Nanobody substitutions against a Stage 0 sporulation protein A homolog

The target was the Stage 0 sporulation protein A homolog from Desulfotruncus arcticus DSM 17038.

Target sequence: MKVYLLEAEGETLDKMLLWLSENALVKVVAVFAKPDDLLKRIARENPDLVFIRLGNDEIPGLKTGGIVMALDQNIRVVFVSDERDYALNAYEIGAYGYLLCPVTKDKFDKLVRHK

Starting nanobody, numbered sequentially along the chain: QVQLVETGGGLVQAGGSLRLSCAASGRTISGLYVAWFRQAPGTEREFVALIFRSGITNYADSVKGRFVISRDNDKNMAYLQMNSLKSEDTAIYYCGARRLGEGFNLNDPGTYHYWGQGTQVTVSS

The two are predicted to dock like this:
Amino acid sequence: MKVYLLEAEGETLDKMLLWLSENALVKVVAVFAKPDDLLKRIARENPDLVFIRLGNDEIPGLKTGGIVMALDQNIRVVFVSDERDYALNAYEIGAYGYLLCPVTKDKFDKLVRHK
Amino acid sequence: QVQLVETGGGLVQAGGSLRLSCAASGRTISGLYVAWFRQAPGTEREFVALIFRSGITNYADSVKGRFVISRDNDKNMAYLQMNSLKSEDTAIYYCGARRLGEGFNLNDPGTYHYWGQGTQVTVSS
Repeated sequence: MKVYLLEAEGETLDKMLLWLSENALVKVVAVFAKPDDLLKRIARENPDLVFIRLGNDEIPGLKTGGIVMALDQNIRVVFVSDERDYALNAYEIGAYGYLLCPVTKDKFDKLVRHK
Repeated sequence: QVQLVETGGGLVQAGGSLRLSCAASGRTISGLYVAWFRQAPGTEREFVALIFRSGITNYADSVKGRFVISRDNDKNMAYLQMNSLKSEDTAIYYCGARRLGEGFNLNDPGTYHYWGQGTQVTVSS
């Protein structure tokens, strides 16, 4: 399984990286600070799963997620946010999931599992 | 570039304690992940402990509960407190550091960019 993360440095990213390192099915993890770098990597190598952090302005992250899903509908996109209010917008664009901070291992692992 | 130097190794009796230090120079470690690895003769370098930039830690099962990794970003230092030492802890201990990047596996020494020269820890029975 290949997992890409568009996420800011901090505790949330570190927790997700730790939990990914504990999952034997995860073989490739890549972290991106900028949407353009994520999209360039997807263009040459598709992931199975993408986590996108929503900031104070959710529009750039939601737009990036929409572009990822338009590039390949089989890519699962999960948004990560401090705000629950963006979950409806995430569902409207076809997101696979939405993680409200503080993220928990159980919720994270459920989204990483296939099936 | 960052340069890493390990100190604090030595000979200690089983059940004893040592504290290893990893001094960084050239650039700050505040933006890096820092880990300790060890290598006994005839073996591959194995993961011991990792400290994230946020302060979250991870340990190999063999050292969990006995070893404590820490960092002091202001002093540009990382530390490994080793307690309840066993003869199987005898090895050269290496401090490694890395940036975020592709092909990520935090426990794989092959993914680390910067290494110290190592410090010997010998645990006598």

Every structure and effect reported here came from computational prediction, not measurement.

1. The first design combined Ile56Leu and Asn58Tyr in the binder's CDR2 loop with Phe104Val in CDR3. Ile56 had rested against target Lys15, Asn58 against Leu18, and Phe104 against Leu17 and Val29, with a backbone hydrogen bond to Val29. For binding to the target, the set was predicted to be roughly neutral, and the starting nanobody remained the parent sequence. Leu56 additionally reached target Asp14 and Leu18, Tyr58 stayed on Leu18, and Val104 kept only the Val29 packing, so gains and losses may have cancelled.

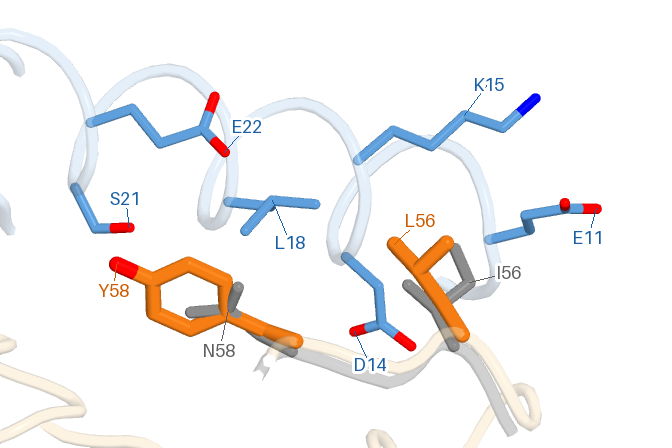
Ile56Leu and Asn58Tyr near target Asp14, Lys15 and Leu18, with old side chains gray, new ones orange and target residues blue. In every panel, a dashed line is a polar contact in that particular model; a bond that most other predictions lack is treated as absent in the text.

2. Ile56Leu and Phe104Val were next combined with Leu100Pro in CDR3, where leucine had grazed target Leu13, Leu17 and Val31. In the model, these rendered the binder about as potent as before, and they were not kept. Leu56 added contact with target Asp14, Pro100 only brushed Leu13, and Val104 retained the backbone bond to Val29 without the packing. Binder Arg53 lost its salt bridge to target Glu9, suggesting that this pairing was dispensable.

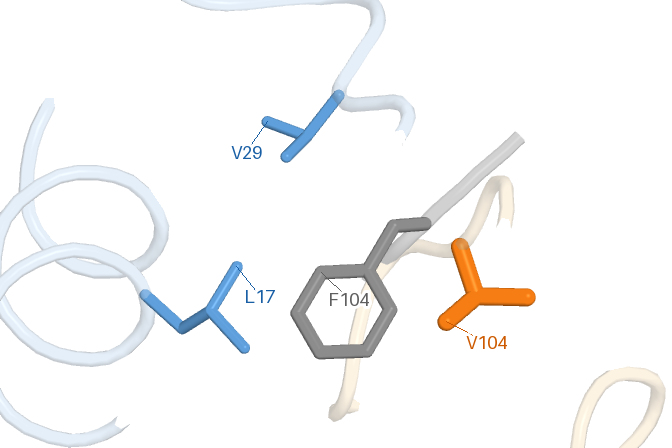
Phe104Val beside target Leu17 and Val29.

3. Arg53Thr in CDR2 accompanied Ile56Leu and Phe104Ile. The old residues had met target Glu9, Lys15, and the Leu17 and Val29 pair, respectively. The bottom line was improved predicted binding, and this design became the parent sequence. Thr53 hydrogen-bonded to target Asp14, Leu56 lay across Asp14, Lys15 and Leu18, and Ile104 preserved phenylalanine's packing but not its backbone bond. A short hydroxyl side chain may have suited the nearby carboxylate, although no substitution could be credited alone.

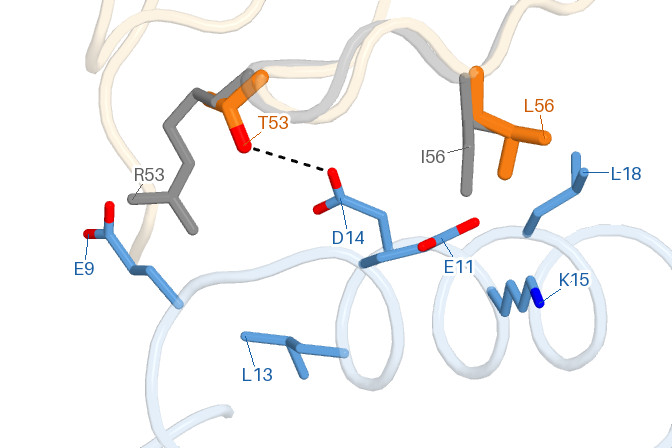
Ile56Leu and Arg53Thr with target Glu9, Asp14, Lys15 and Leu18.

4. Leu32Phe in CDR1 was combined with Leu100Pro and Ile104Val. Leu32 had lacked a stable target contact, Leu100 had touched Glu9, Leu13 and Val31, and Ile104 had touched Leu17 and Val29. Against the parent sequence, the design was logged as better in prediction, and all three substitutions were kept. Phe32 stayed off the target and Pro100 only skimmed it, while Val104 lay along target Val26 through Val29. Binder Tyr33 gained packing with target Asp14, and binder Leu106 with Ser21. The loops may have settled differently, but the cause was not isolated.

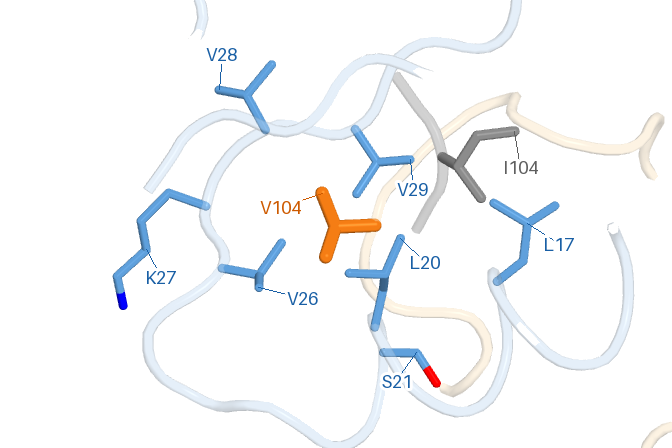
Ile104Val with target Leu17, Ser21 and Val26 through Val29.

5. Tyr33Arg replaced a CDR1 residue that had hydrogen-bonded to target Asp14 and pressed against Asp14 and Leu17. For predicted binding, it was strongly detrimental and was dropped. Arg33 made only glancing contacts, binder Thr53 lost its bond to Asp14, and binder Val104 lost some packing. Despite the acidic surroundings, a flexible positive side chain apparently could not replace a ring offering both a flat surface and a hydroxyl.

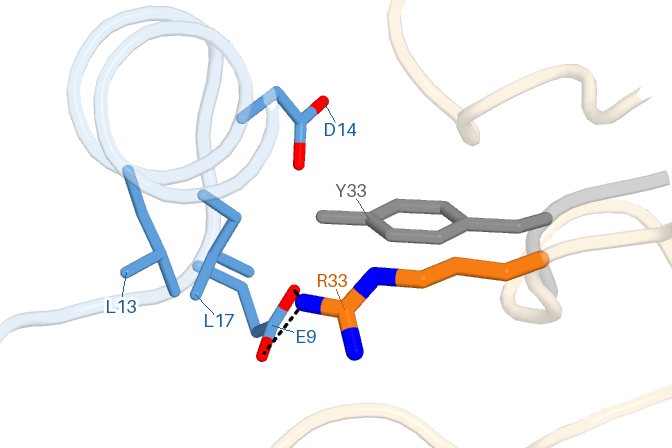
Tyr33Arg among target Glu9, Leu13, Asp14 and Leu17.

6. Ser54Val altered a CDR2 residue that had touched target Glu11 and bonded to Asp14 through both backbone and side chain. It rendered the binder far less potent in the model and was discarded. No reliable bound arrangement emerged. Valine lacks the hydroxyl and adds a branch, so it probably removed a hydrogen bond and crowded a tight polar site.

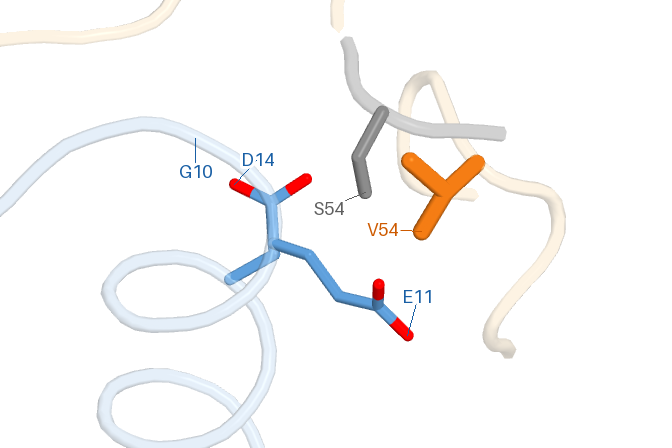
Ser54Val beside target Gly10, Glu11 and Asp14.

7. Gly101Trp changed a CDR3 residue that had lightly contacted target Leu17, Val29 and Val31. The bottom line was poorer predicted binding, so glycine stayed. Trp101 leaned on target Val31, but binder Val104 lost contact with Val26. The large ring may have displaced the loop at a cost exceeding the value of its packing.

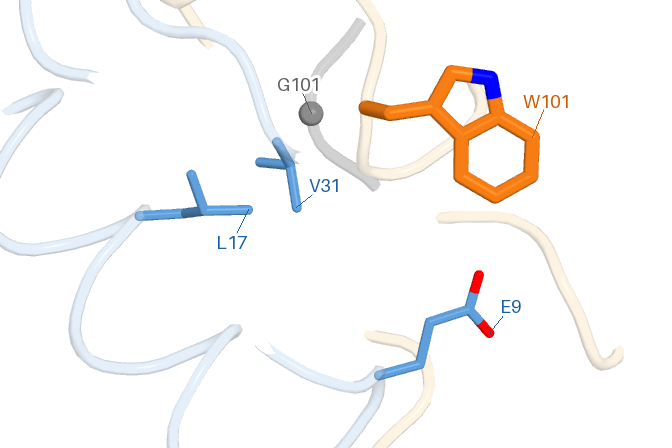
Gly101Trp with target Glu9, Leu17 and Val31.

8. Tyr33Ala, Ser54Val and Val104Tyr came together. Tyr33 and Ser54 had both bonded to target Asp14, and Val104 had lined Val26 through Val29. The prediction was logged as far worse than for the parent sequence, which was retained. The model could not place the binder with confidence. Ser54Val had been very damaging alone, so little could be inferred about the other two substitutions.

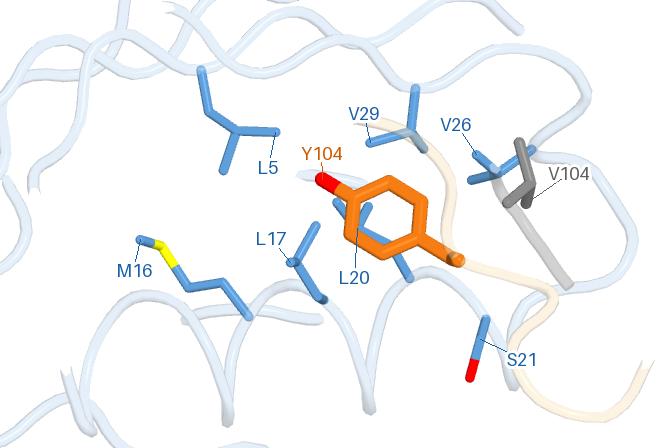
Val104Tyr, with the variant laid onto the earlier design's pose, near target Leu17, Leu20, Val26 and Val29.

9. Phe52Leu changed a CDR2 residue that had sat against target Asp14 and Leu18. For binding, it was computed to be highly detrimental, and phenylalanine was kept. The complex was too uncertain to assign contacts. Since leucine is also hydrophobic, the ring's size and flat shape probably mattered against this helix.

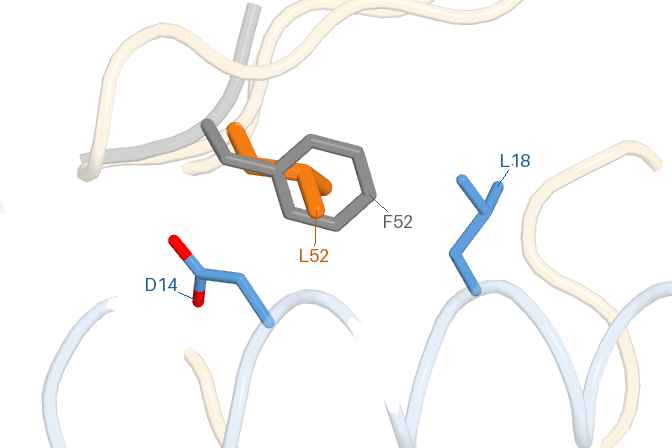
Phe52Leu beside target Asp14 and Leu18.

10. This design carried Tyr33Asn, Leu56Tyr and Pro100Phe. Tyr33 had engaged target Asp14 and Leu17, Leu56 had met Asp14 and Lys15, and Pro100 had skimmed Glu9, Leu13 and Leu17. Together they left the binder much less potent in prediction and were rejected. Tyr56 and Phe100 both gained packing, but Asn33 held no lasting contact, and binder Phe52, Thr53 and Ser54 each lost an interaction. Removing Tyr33 was a plausible cause, consistent with design 5.

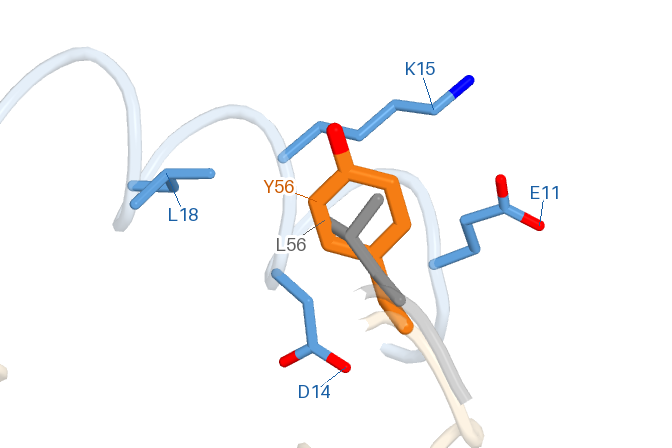
Leu56Tyr with target Glu11, Asp14, Lys15 and Leu18.

11. Asn107Phe replaced a CDR3 residue with no persistent target contact. The bottom line was stronger modelled binding, and the substitution entered the parent sequence. Phe107 covered target Leu18, Ser21 and Glu22, while binder Leu106 gained packing with Leu17 and a backbone hydrogen bond to Ser21. Burying more of the helix likely outweighed the losses elsewhere, which included the bond from binder Thr53 to Asp14.

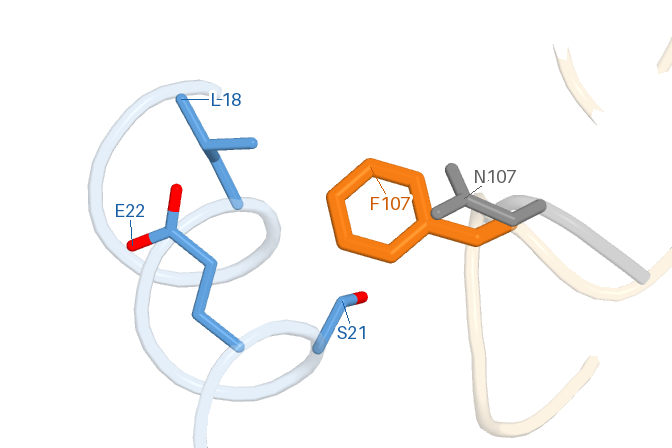
Asn107Phe beside target Leu18, Ser21 and Glu22.

12. Thr28Ser in CDR1 was combined with Thr53Arg and, in CDR3, Gly103Tyr. Thr28 had made no consistent contact, Thr53 had grazed target Asp14, and Gly103 had grazed Val29. Relative to the parent sequence, predicted binding was logged as worse, and none was kept. Ser28 remained uninvolved, Arg53 regained its salt bridge to target Glu9, and Tyr103 contacted Leu17 and Val29, bonding to the latter's backbone. However, binder Tyr33 lost packing with Asp14 and Ser54 lost its backbone bond there. Loosening that site may have outweighed the additions.

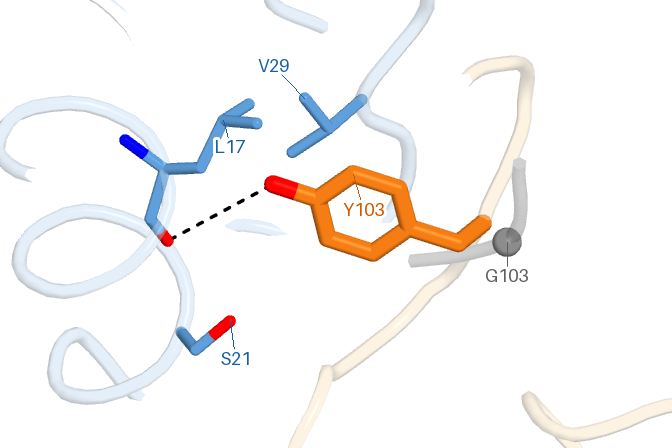
Gly103Tyr with target Leu17, Ser21 and Val29.

13. Pro100Phe, Leu106Thr and Phe107Lys all fell in CDR3. Pro100 had touched target Glu9, Leu106 had engaged Leu17 and Ser21, and Phe107 had covered Leu18, Ser21 and Glu22. For binding, the combination was predicted to be severely detrimental and was set aside. No dependable pose was obtained. Putting polar side chains at 106 and 107 plausibly stripped hydrophobic cover from the helix, though the three effects were not separated.

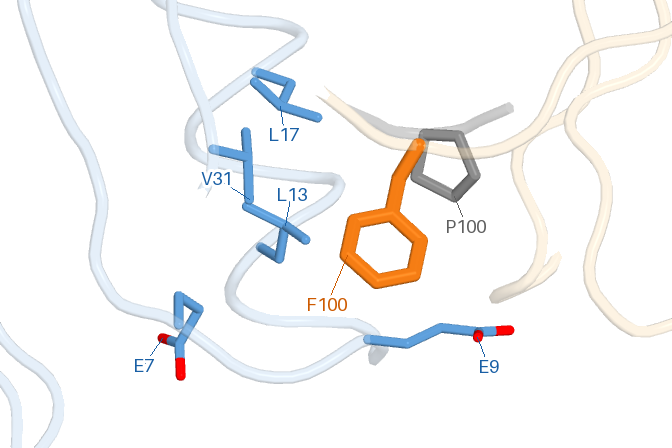
Pro100Phe among target Glu9, Leu13, Leu17 and Val31.

14. Gly103Asn changed only the glycine that had brushed target Val29. It rendered the binder more potent in the model and was carried forward. Asn103 formed a backbone-to-backbone hydrogen bond with target Val29, and binder Gly101 formed another with Val31. Binder Glu102 gained a salt bridge to target Arg41, and Pro100 reached Leu13. Asparagine may have steadied the loop along the target strand. The Val29 bond alone seemed an insufficient explanation, since glycine in design 10 and tyrosine in design 12 had also made it.

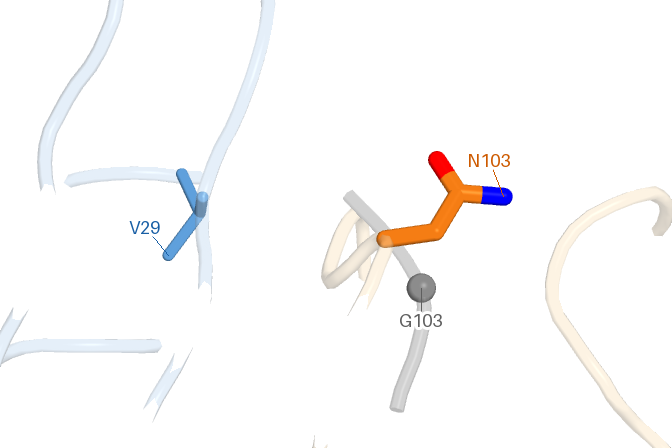
Gly103Asn beside target Val29.

15. Ser54Tyr was combined with Arg99Lys and Leu106Arg in CDR3. Ser54 had bonded to target Asp14, Arg99 had formed a salt bridge with Glu9, and Leu106 had rested on Leu17 and Ser21. The computed result was logged as far worse than the parent sequence, which stood. The binder's placement was unreliable. Crowding at 54 or a charge against target Leu17 could have been responsible, whereas lysine at 99 at least preserved the charge.

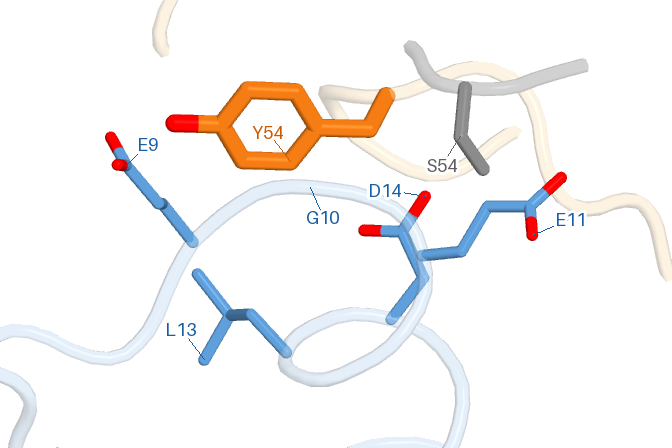
Ser54Tyr near target Gly10, Glu11 and Asp14.

16. Phe107Ser exchanged the ring lying over target Leu18, Ser21 and Glu22 for a small polar group. The bottom line was much poorer predicted binding, and Phe107 stayed. Ser107 had no sustained contact, binder Pro100 and Leu106 lost packing, and binder Gly101 lost its bond to target Val31. Together with design 11, this suggested that the ring helped anchor the whole loop.

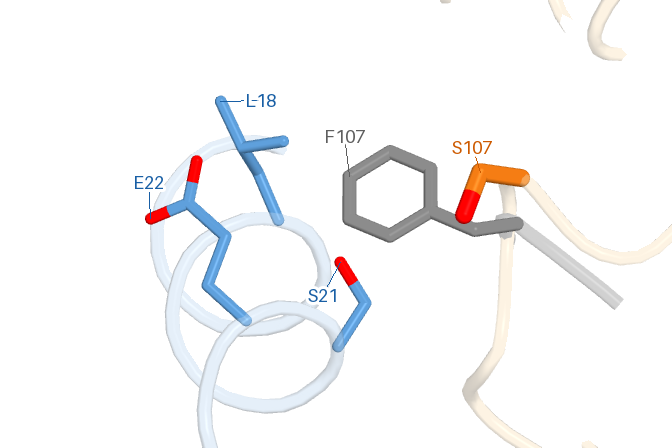
Phe107Ser with target Leu18, Ser21 and Glu22.

17. Ser54His, Pro100Trp and Gly101Tyr were introduced together. Ser54 had engaged target Glu11 and Asp14, Pro100 had touched Glu9 and Leu13, and Gly101 had bonded to the Val31 backbone. For expected binding, the set was strongly detrimental and was not adopted. His54 kept the backbone bond to Asp14 but not the side-chain one. Trp100 packed broadly, yet Tyr101 merely grazed Val31, and the backbone bonds from binder residues 101, 103 and 106 disappeared, as did the salt bridge to target Arg41. The added bulk probably pushed CDR3 out of alignment.

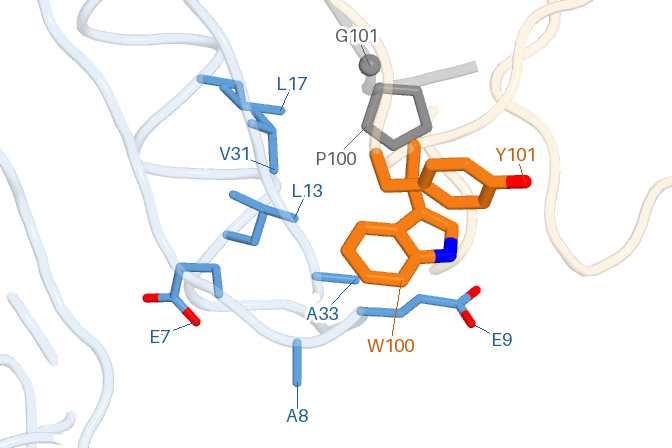
Pro100Trp and Gly101Tyr with target Glu7, Ala8, Glu9, Leu13 and Val31.

Design 14 was the best overall, with a confidently modelled interface and far better predicted binding than the starting nanobody. It carried Leu32Phe, Arg53Thr, Ile56Leu, Leu100Pro, Gly103Asn, Phe104Val and Asn107Phe.

Final sequence: QVQLVETGGGLVQAGGSLRLSCAASGRTISGFYVAWFRQAPGTEREFVALIFTSGLTNYADSVKGRFVISRDNDKNMAYLQMNSLKSEDTAIYYCGARRPGENVNLFDPGTYHYWGQGTQVTVSS

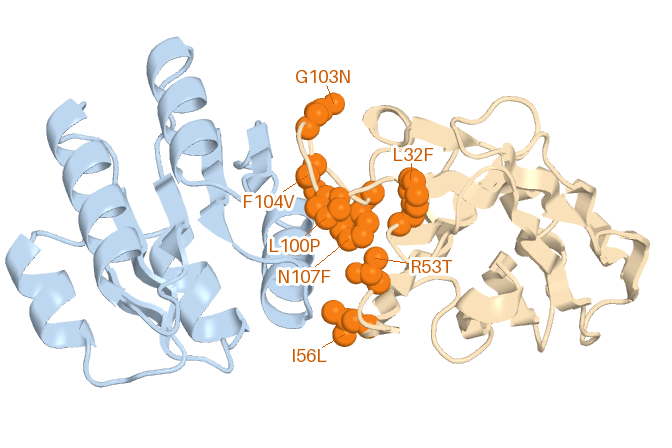
The whole final complex, with the target pale blue, the binder pale orange and side chains that differ from the start as orange spheres.

The predictions favored a binder that held both the target helix around Asp14, Leu17 and Leu18 and the strand bearing Val29 and Val31. Around Asp14, they favored the binder's Tyr33 for its ring and hydroxyl, an aromatic Phe52, and a small, hydrogen-bonding Ser54. Farther along the helix they favored hydrophobic cover from binder Leu106 and Phe107, with the evidence clearest for Phe107.

Along the strand, the preferred arrangement was backbone pairing through binder Gly101, Asn103 and Val104, flanked by salt bridges from binder Arg99 to target Glu9 and from binder Glu102 to target Arg41. The binder's Phe32, Thr53, Leu56, Pro100 and Val104 were adopted only in groups, so their individual value remained uncertain.

The predictions disfavored replacing Tyr33 or Phe52, enlarging Ser54, placing a bulky ring at 101, or making 107 polar. Extra packing from large side chains did not improve modelled binding when it came with lost bonds to target Asp14 or the strand.